Designing a nanobody against a halobacterial HTH arsR-type domain-containing protein

Target: MADWQDDERLNATDKDILELLEAGRETRGSLVDNIGKHETTISPRLKWLREWGYVRYYHEPTGLYELADDQ

Starting nanobody, numbered sequentially along the chain: QVQLQESGGGLVQAGGSLRLSCAASGSDFILSRMGWYRQAPGKQRELVAHSFLRGVAVYADSVKGRFTISRDNAKNTVYLQMNSLKPEDTAVYYCNAARNVGDDGRVDYWGQGTQVTVSS

Folding the sequences together gives this model.
């Protein structure tokens, strides 16, 4: 029951990222490995998801992401 | 064409356990996300669990702590260990698998379902 499921801006990669982050914090590398898409596909989606308020850094120096609350 | 074959369903007493299996065949490509959905009579199909390629698991709140998903990538098989079963878990359980298509696409495959019935 996630509000992002109906957001028309989100592609399949975005939805996989968000589902994984609902389960816990992940690095970009973990997202790449679990989704099975290249870093050059994953990185731009993380940027957009951060700009759209769905994702934030939990700890930016280590590249650890989490689902953003209340954006 | 990918085919998903579920097994392990059946009738069990409340508090009991079942283990579902789902084997994928007919594919020479990697299935990225595999998992289970369920549908009880008169209800919408709902996610039970997903296992992503390296084993990160996502669960519905209603099954957390009772169900465990796992996968064996060498066999293209996903498992669902269901413990502490409740009558509310009664449903047809459907295997689901996803294949990546390009940068932003996904194709989903579905099994035919296996009945799980939990009696009180």
């Amino acid at each position: 029951m996630a509000d992002w499921q109906d957001d028309e801006r989100l592609n399949a990669t975005d939805k996989d990222i968000l589902e994984l982050l609902e389960a816990g914090r992940e690095t970009r590398g973990s997202l790449v490995d679990n989704i099975g898409k290249h870093e050059t596909t994953i990185s731009p989606r993380l940027k957009w998801l951060r700009e759209w308020g769905y994702v934030r850094y939990y700890h930016e120096p280590t590249g650890l992401y989490e689902l953003a609350d209340d954006q | 064409q990918v085919q998903l074959q579920e097994s392990g369903g059946g009738l069990v007493q409340a508090g009991g356990s079942l283990r579902l299996s789902c084997a994928a065949s007919g594919s020479d490509f990697i299935l990225s996300r595999m998992g289970w959905y369920r549908q009880a009579p008169g209800k919408q199909r709902e996610l039970v669990a997903h296992s992503f390629l390296r084993g990160v698991a996502v669960y519905a709140d209603s099954v957390k702590g009772r169900f465990t998903i796992s996968r064996d990538n060498a066999k293209n098989t996903v498992y669902l260990q269901m413990n502490s079963l409740k009558p509310e878990d009664t449903a047809v359980y459907y295997c689901n698998a996803a294949r990546n298509v390009g940068d932003d696409g996904r194709v989903d495959y579905w099994g035919q379902g296996t009945q799980v019935t939990v009696s009180s």

All structures and outcomes here are computed, and none has been confirmed by experiment.

Round 1. The binder's His50 hydrogen-bonds to and rests against the target's Glu19, while its Gly105 makes a backbone hydrogen bond to the target's Lys37. What happens with tyrosine in place of His50 and glutamine in place of Gly105?

Result: Predicted affinity is much lower, so the start remains the working design. Tyr50 keeps the hydrogen bond, but packing around Glu19 thins and Gln105 only grazes the target. Either larger side chain may spoil the fit.

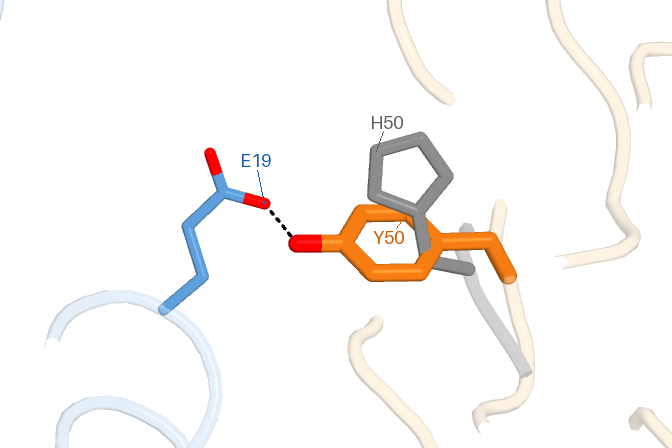
Tyrosine in place of His50 beside Glu19, with the old side chain gray, the new one orange and target residues blue. In every panel, a dashed line is a polar contact in that particular model; the text follows the consensus of the predictions, so the two can differ.

Round 2. Ser32 grazes the target's Asn34 and Ile35, Leu53 pairs backbones with Asn34, Asp103 hydrogen-bonds to the target's Thr13, Lys37 and Thr41, and Arg106 forms a salt bridge with its Asp16. What about tyrosine in place of Ser32, glutamine in place of Leu53, and phenylalanine in place of both Asp103 and Arg106?

Result: Predicted affinity is far lower. No reliable binding arrangement emerges, so contacts cannot identify the cause.

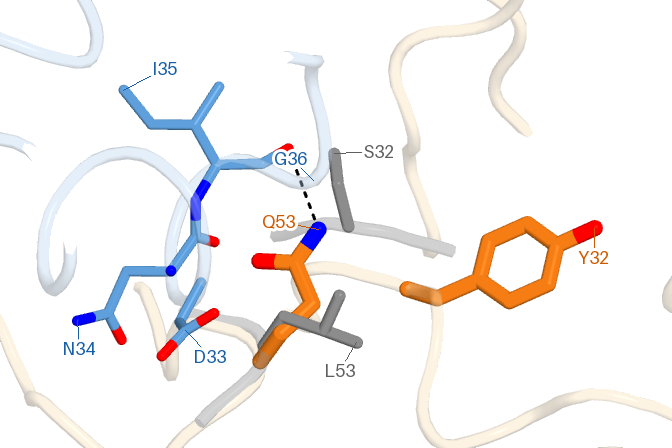
Binder Gln53 and Tyr32 with target Asp33, Asn34, Ile35 and Gly36.

Round 3. His50 bonds to the target's Glu19, and Asp104 rests on its Asn11. How does tyrosine in place of His50 fare with serine in place of Asp104?

Result: The pair has lower predicted affinity. Ser104 adds a backbone bond to the target's Ala12, but the binder loses backbone bonds elsewhere. Both Tyr50 variants lose Val58's contact with Glu19, suggesting that the larger ring disturbs this patch.

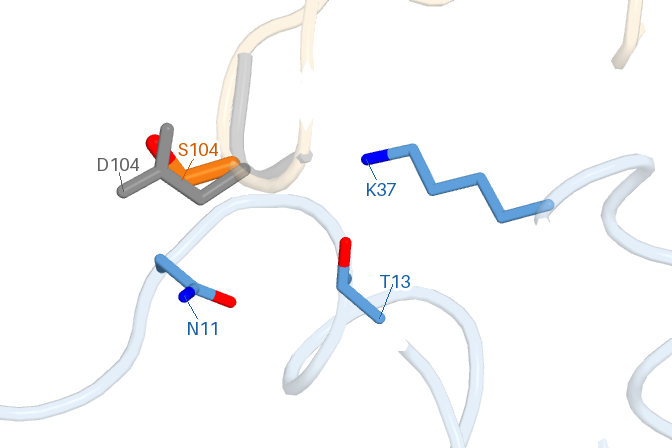
Binder Ser104 with target Asn11, Thr13 and Lys37.

Round 4. Val58 lies against the target's Glu19, and Asp103's side chain hydrogen-bonds to its Thr41. What follows from isoleucine in place of Val58 and asparagine in place of Asp103?

Result: Predicted affinity is lower. Ile58 also reaches the target's Ala23, but the Thr41 bond disappears, as does Val56's backbone bond to the target's Asn34. The losses may outweigh the extra packing.

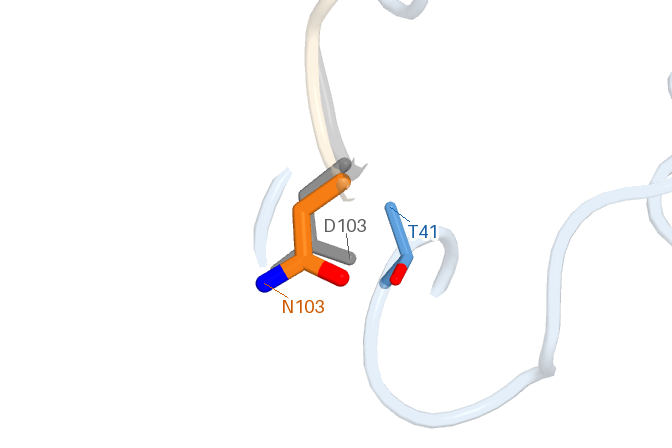
Binder Asn103 with target Thr41.

Round 5. Gly102 brushes the target's Lys37, and Asp104 sits against its Asn11. What do leucine in place of Gly102 and tryptophan in place of Asp104 do?

Result: The model cannot place this binder with confidence, and predicted affinity is much lower. The CDR3 loop may lack room for so much bulk.

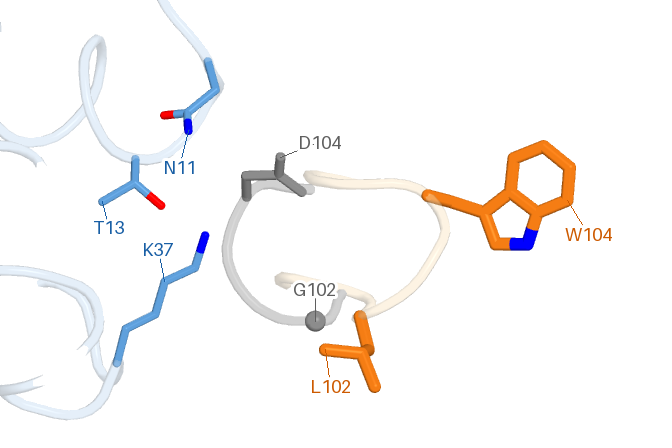
Binder Trp104 and Leu102, overlaid on the earlier pose, with target Asn11, Thr13 and Lys37.

Round 6. Ser32 and Gly55 skim the target's Asn34, Leu53 bonds to that residue's backbone, and Gly105 bonds to the target's Lys37. What comes of isoleucine in place of Ser32, tyrosine in place of Leu53, asparagine in place of Gly55 and glutamate in place of Gly105?

Result: Predicted affinity is far lower, with no dependable pose. Losing two glycines may restrict the loops, though no replacement can be singled out.

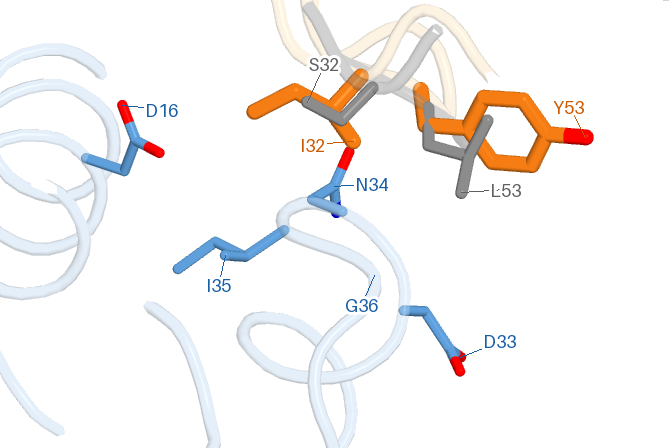
Binder Tyr53 and Ile32 with target Asp16 and Asp33 through Gly36.

Round 7. Phe52 lies across the target's Asp16, Glu19, Leu20 and Asn34, while Arg54 touches its Asp33 and makes a backbone bond to Asn34. How do tyrosine in place of Phe52 and glutamine in place of Arg54 compare?

Result: Predicted affinity is higher, and this becomes the working design. Tyr52 keeps the ring's packing and adds hydrogen bonds to Asp16 and Glu19, although Arg33 loses its salt bridge to Glu19. Gln54 preserves arginine's contacts. A hydroxyl donating to acidic neighbours is the likely benefit, though it is not tested alone.

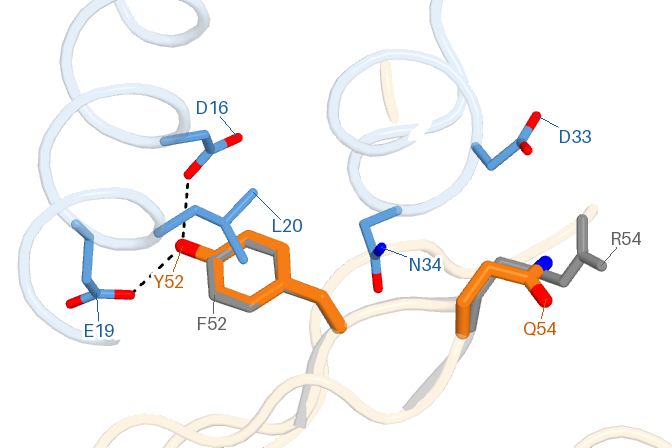
Binder Tyr52 and Gln54 with target Asp16, Glu19, Leu20, Asp33 and Asn34.

Round 8. Leu53 rests on the target's Asn34 and pairs with its backbone, and Asp103 bonds to the target's Lys37 and Thr41. What changes with methionine in place of Leu53 and alanine in place of Asp103?

Result: Predicted affinity is essentially unchanged, and the working design stays. Met53 reproduces leucine's contacts, Ala103 reaches Thr41 through its backbone, and Asp104 takes over the Lys37 bond. Backbone bonds apparently make the old side chains dispensable.

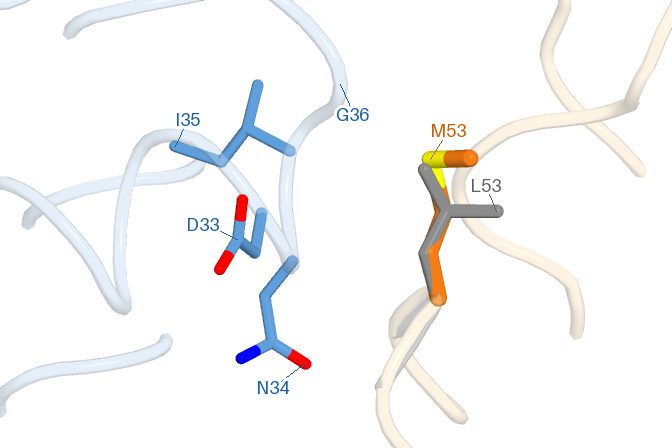
Binder Met53 with target Asp33 through Gly36.

Round 9. Leu53 still meets the target's Asn34, and Gly105 its Lys37. What is the effect of phenylalanine in place of Leu53 and tyrosine in place of Gly105?

Result: This variant's predicted affinity is lower. Phe53 keeps leucine's contacts, but Tyr105 loses the Lys37 bond, as Gln105 did. That suggests position 105 suits glycine.

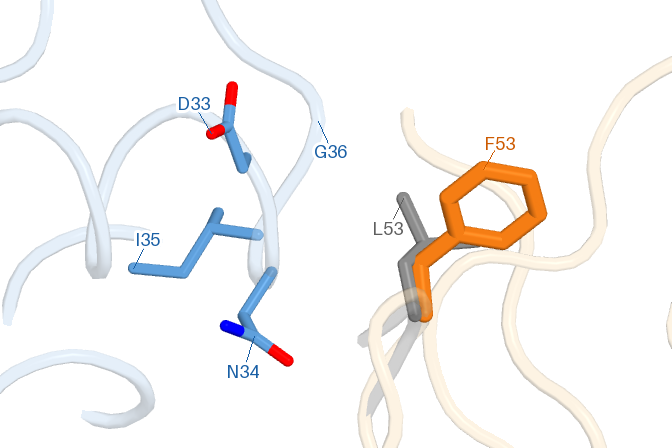
Binder Phe53 with target Asp33 through Gly36.

Round 10. Ser32 grazes the target's Ile35, Arg106 touches its Ala12 and pairs with its Asp16, and Leu53 and Asp103 keep their round 8 starting contacts. What about glycine in place of Ser32, methionine in place of Leu53, alanine in place of Asp103 and glutamine in place of Arg106?

Result: Higher predicted affinity carries all four into the working design. Gly32 makes no steady contact and Gln106 gives up the salt bridge, but Tyr52 now reaches Ile35 and Asp104 bonds to the target's Thr13 and Lys37. Since Met53 and Ala103 together were neutral, Gly32, Gln106 or the combination probably lets the loops settle better.

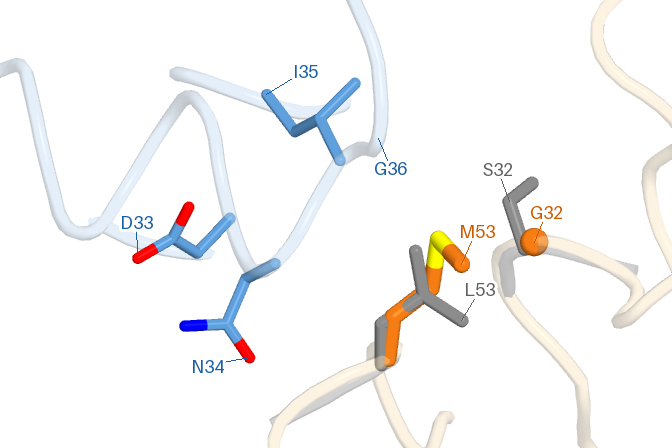
Binder Met53 and Gly32 with target Asp33 through Gly36.

Round 11. Arg33 forms a salt bridge with the target's Asp16, and Val58 touches its Glu19. What happens with histidine in place of each?

Result: Predicted affinity is much lower, and the pose is uncertain. Histidine is shorter than arginine and mostly uncharged, so it probably cannot sustain the salt bridge; His58 may also contribute.

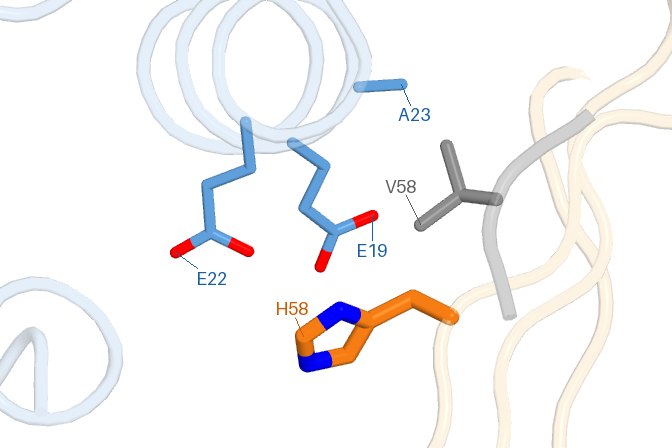
Binder His58 with target Glu19, Glu22 and Ala23.

Round 12. Tyr52 bonds to the target's Asp16 and Glu19, Val56 touches its Leu20 and Asn34, Val58 touches Glu19, and Asp104 has polar contacts with the target's Asn11, Thr13 and Lys37. What follows from methionine in place of Tyr52, proline in place of Val56, tyrosine in place of Val58 and isoleucine in place of Asp104?

Result: No trustworthy complex forms, and predicted affinity is far lower. Removing polar groups from both loops is one plausible cause.

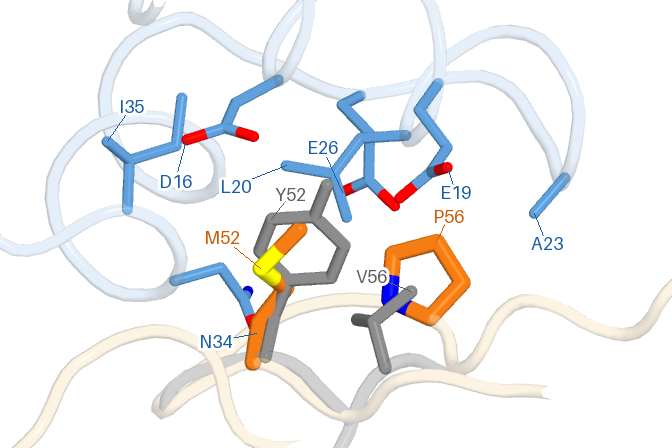
Binder Met52 and Pro56, overlaid on the earlier pose, with target residues including Asp16, Glu19, Leu20 and Asn34.

Round 13. Tyr52 bonds to the target's Asp16 and Glu19, and Gln54 meets its Asp33 and Asn34. How do phenylalanine in place of Tyr52 and isoleucine in place of Gln54 fare?

Result: Predicted affinity is lower. Phe52 loses the hydroxyl's bonds and the contact with the target's Ile35, while Ile54 loses the backbone bond to Asn34. This supports the reading of round 7, again without isolating tyrosine.

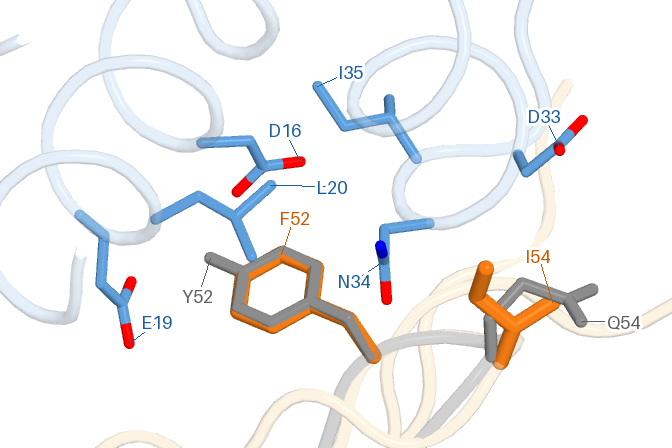
Binder Phe52 and Ile54 with target Asp16, Glu19, Leu20 and Asp33 through Ile35.

Round 14. Gln54 lies against the target's Asp33 and Asn34, and Gly55 skims Asn34. What do leucine in place of Gln54 and phenylalanine in place of Gly55 bring?

Result: They bring lower predicted affinity. Leu54 keeps the backbone bond but stops packing against Asn34, Phe55 gains nothing, and Tyr52 loses the target's Ile35. Greasy side chains seem poorly matched to this polar edge.

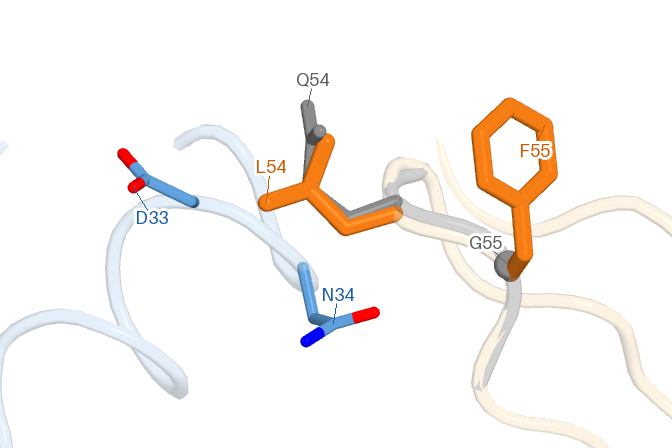
Binder Leu54 and Phe55 with target Asp33 and Asn34.

Round 15. Arg33 forms a salt bridge with the target's Asp16, and Asp104 one with its Lys37. What if there is glycine in place of both?

Result: Predicted affinity is much lower, without a credible pose. Glycine can make neither salt bridge, and either loss could matter.

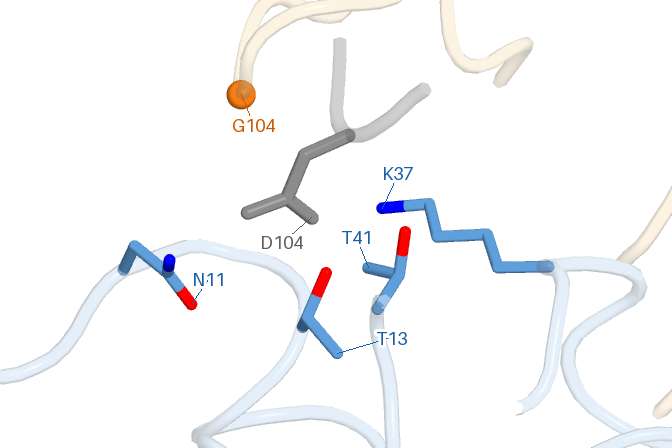
Binder Gly104, overlaid on the earlier pose, with target Asn11, Thr13, Lys37 and Thr41.

Round 16. Gln54 touches the target's Asp33 and Asn34, while Val101 has no steady contact. What comes of asparagine in place of Gln54 and isoleucine in place of Val101?

Result: Predicted affinity is higher, and both enter the working design. The binder shifts: Asn54 hydrogen-bonds to the target's Glu26, Arg33 pairs backbones with its Ile35, and Val56 reaches its Ala23. Some Asn34 packing goes, and Arg33 nears the target's like-charged Lys37. Ile101 only brushes the target's Thr41, so the shorter amide may be the driver, though both could shape the new pose.

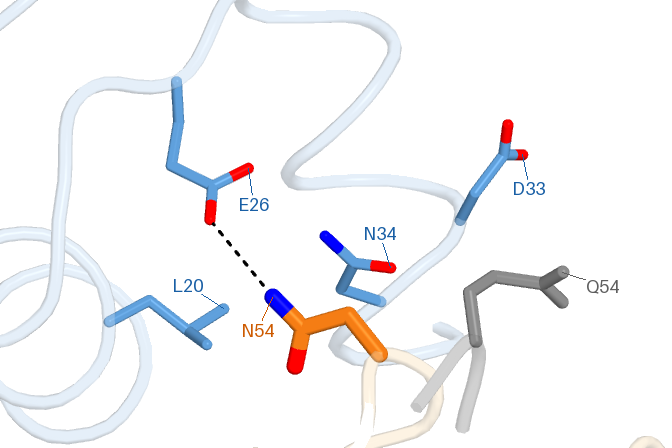
Binder Asn54 with target Leu20, Glu26, Asp33 and Asn34.

Round 17. Gly32 skims the target's Asn34 through Gly36, Tyr52 bonds to its Asp16 and Glu19, Asn100 lies along its Gly36 through His38, and Asp108 forms a salt bridge with its Lys37. What about proline in place of Gly32, arginine in place of Tyr52, aspartate in place of Asn100 and asparagine in place of Asp108?

Result: Predicted affinity is far lower, and the placement is unreliable. Losing the aromatic ring or the salt bridge could each be responsible.

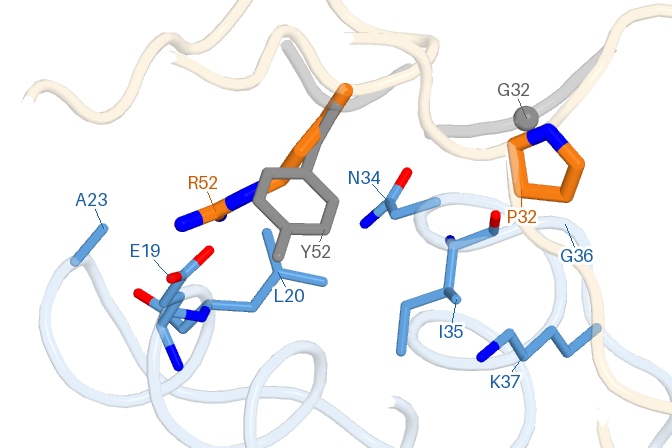
Binder Arg52 and Pro32, overlaid on the earlier pose, with target residues including Glu19, Leu20, Ile35 and Lys37.

Round 18. Asn100 hydrogen-bonds to the backbone of the target's His38, and Asp104 now only grazes its Asn11 and Thr41. What happens with lysine in place of Asn100 and threonine in place of Asp104?

Result: Despite new CDR3 hydrogen bonds, predicted affinity is much lower. Lys100 bonds to the target's Gly36 instead of His38, Thr104 makes little contact, and Ala98 leaves the target's Ile35. Extra positive charge beside the target's Lys37 may be costly.

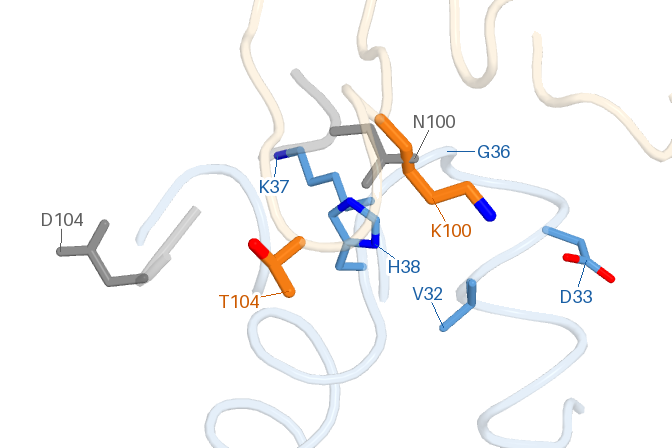
Binder Lys100 and Thr104 with target Val32, Asp33 and Gly36 through His38.

Round 19. Arg33 and Tyr52 engage the target's Asp16 and Ile35, Val58 touches its Glu19, and Asp108 pairs with its Lys37. What follows from threonine in place of Arg33, arginine in place of Tyr52, asparagine in place of Val58 and glycine in place of Asp108?

Result: The model finds no convincing pose, and predicted affinity is far lower. Stripping both salt bridges and the ring probably leaves too little to anchor the binder.

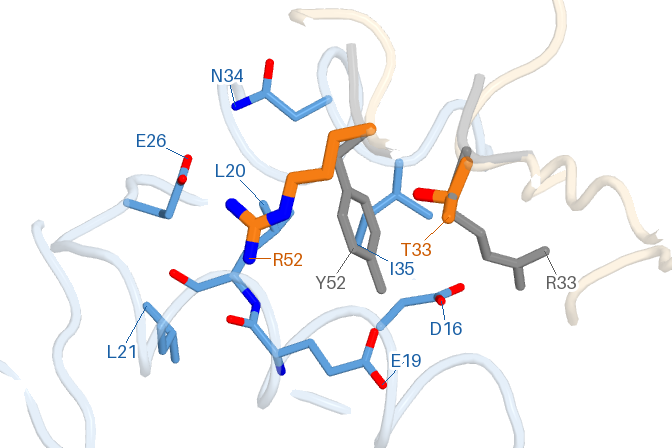
Binder Arg52 and Thr33, overlaid on the earlier pose, with target residues including Asp16, Glu19, Leu20 and Ile35.

The best design comes from round 16, with a confidently modelled interface and much higher predicted affinity than the start. It carries the replacements Gly32, Tyr52, Met53, Asn54, Ile101, Ala103 and Gln106.

Final nanobody: QVQLQESGGGLVQAGGSLRLSCAASGSDFILGRMGWYRQAPGKQRELVAHSYMNGVAVYADSVKGRFTISRDNAKNTVYLQMNSLKPEDTAVYYCNAARNIGADGQVDYWGQGTQVTVSS

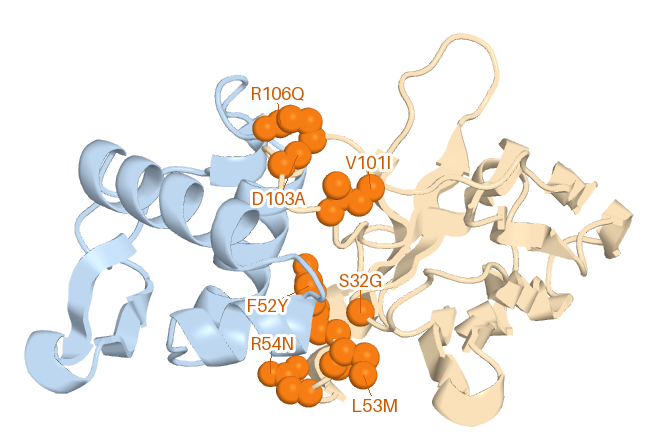
The final complex, with the target pale blue, the binder pale orange and side chains that differ from the start as orange spheres.

The predictions favor a binder that meets the target's acidic Asp16 and Glu19 with arginine at position 33, histidine at 50 and tyrosine at 52, whose ring also covers the target's Leu20 and Ile35. Compact valines at 56 and 58 pack alongside. Position 53 holds the target's Asn34 through its backbone and accepts leucine or methionine, while a short amide at 54 reaches the target's Glu26. In CDR3, Asn100 lines the target's loop from Gly36 to His38, Asp108 balances its Lys37, and Gly105 supplies a backbone bond.

Most of these preferences are inferred from combined replacements. On that evidence, the predictions argue against removing Arg33 or the ring at 52, greasy side chains at 54 and 55, lysine at 100, and replacing Asp104 or Gly105.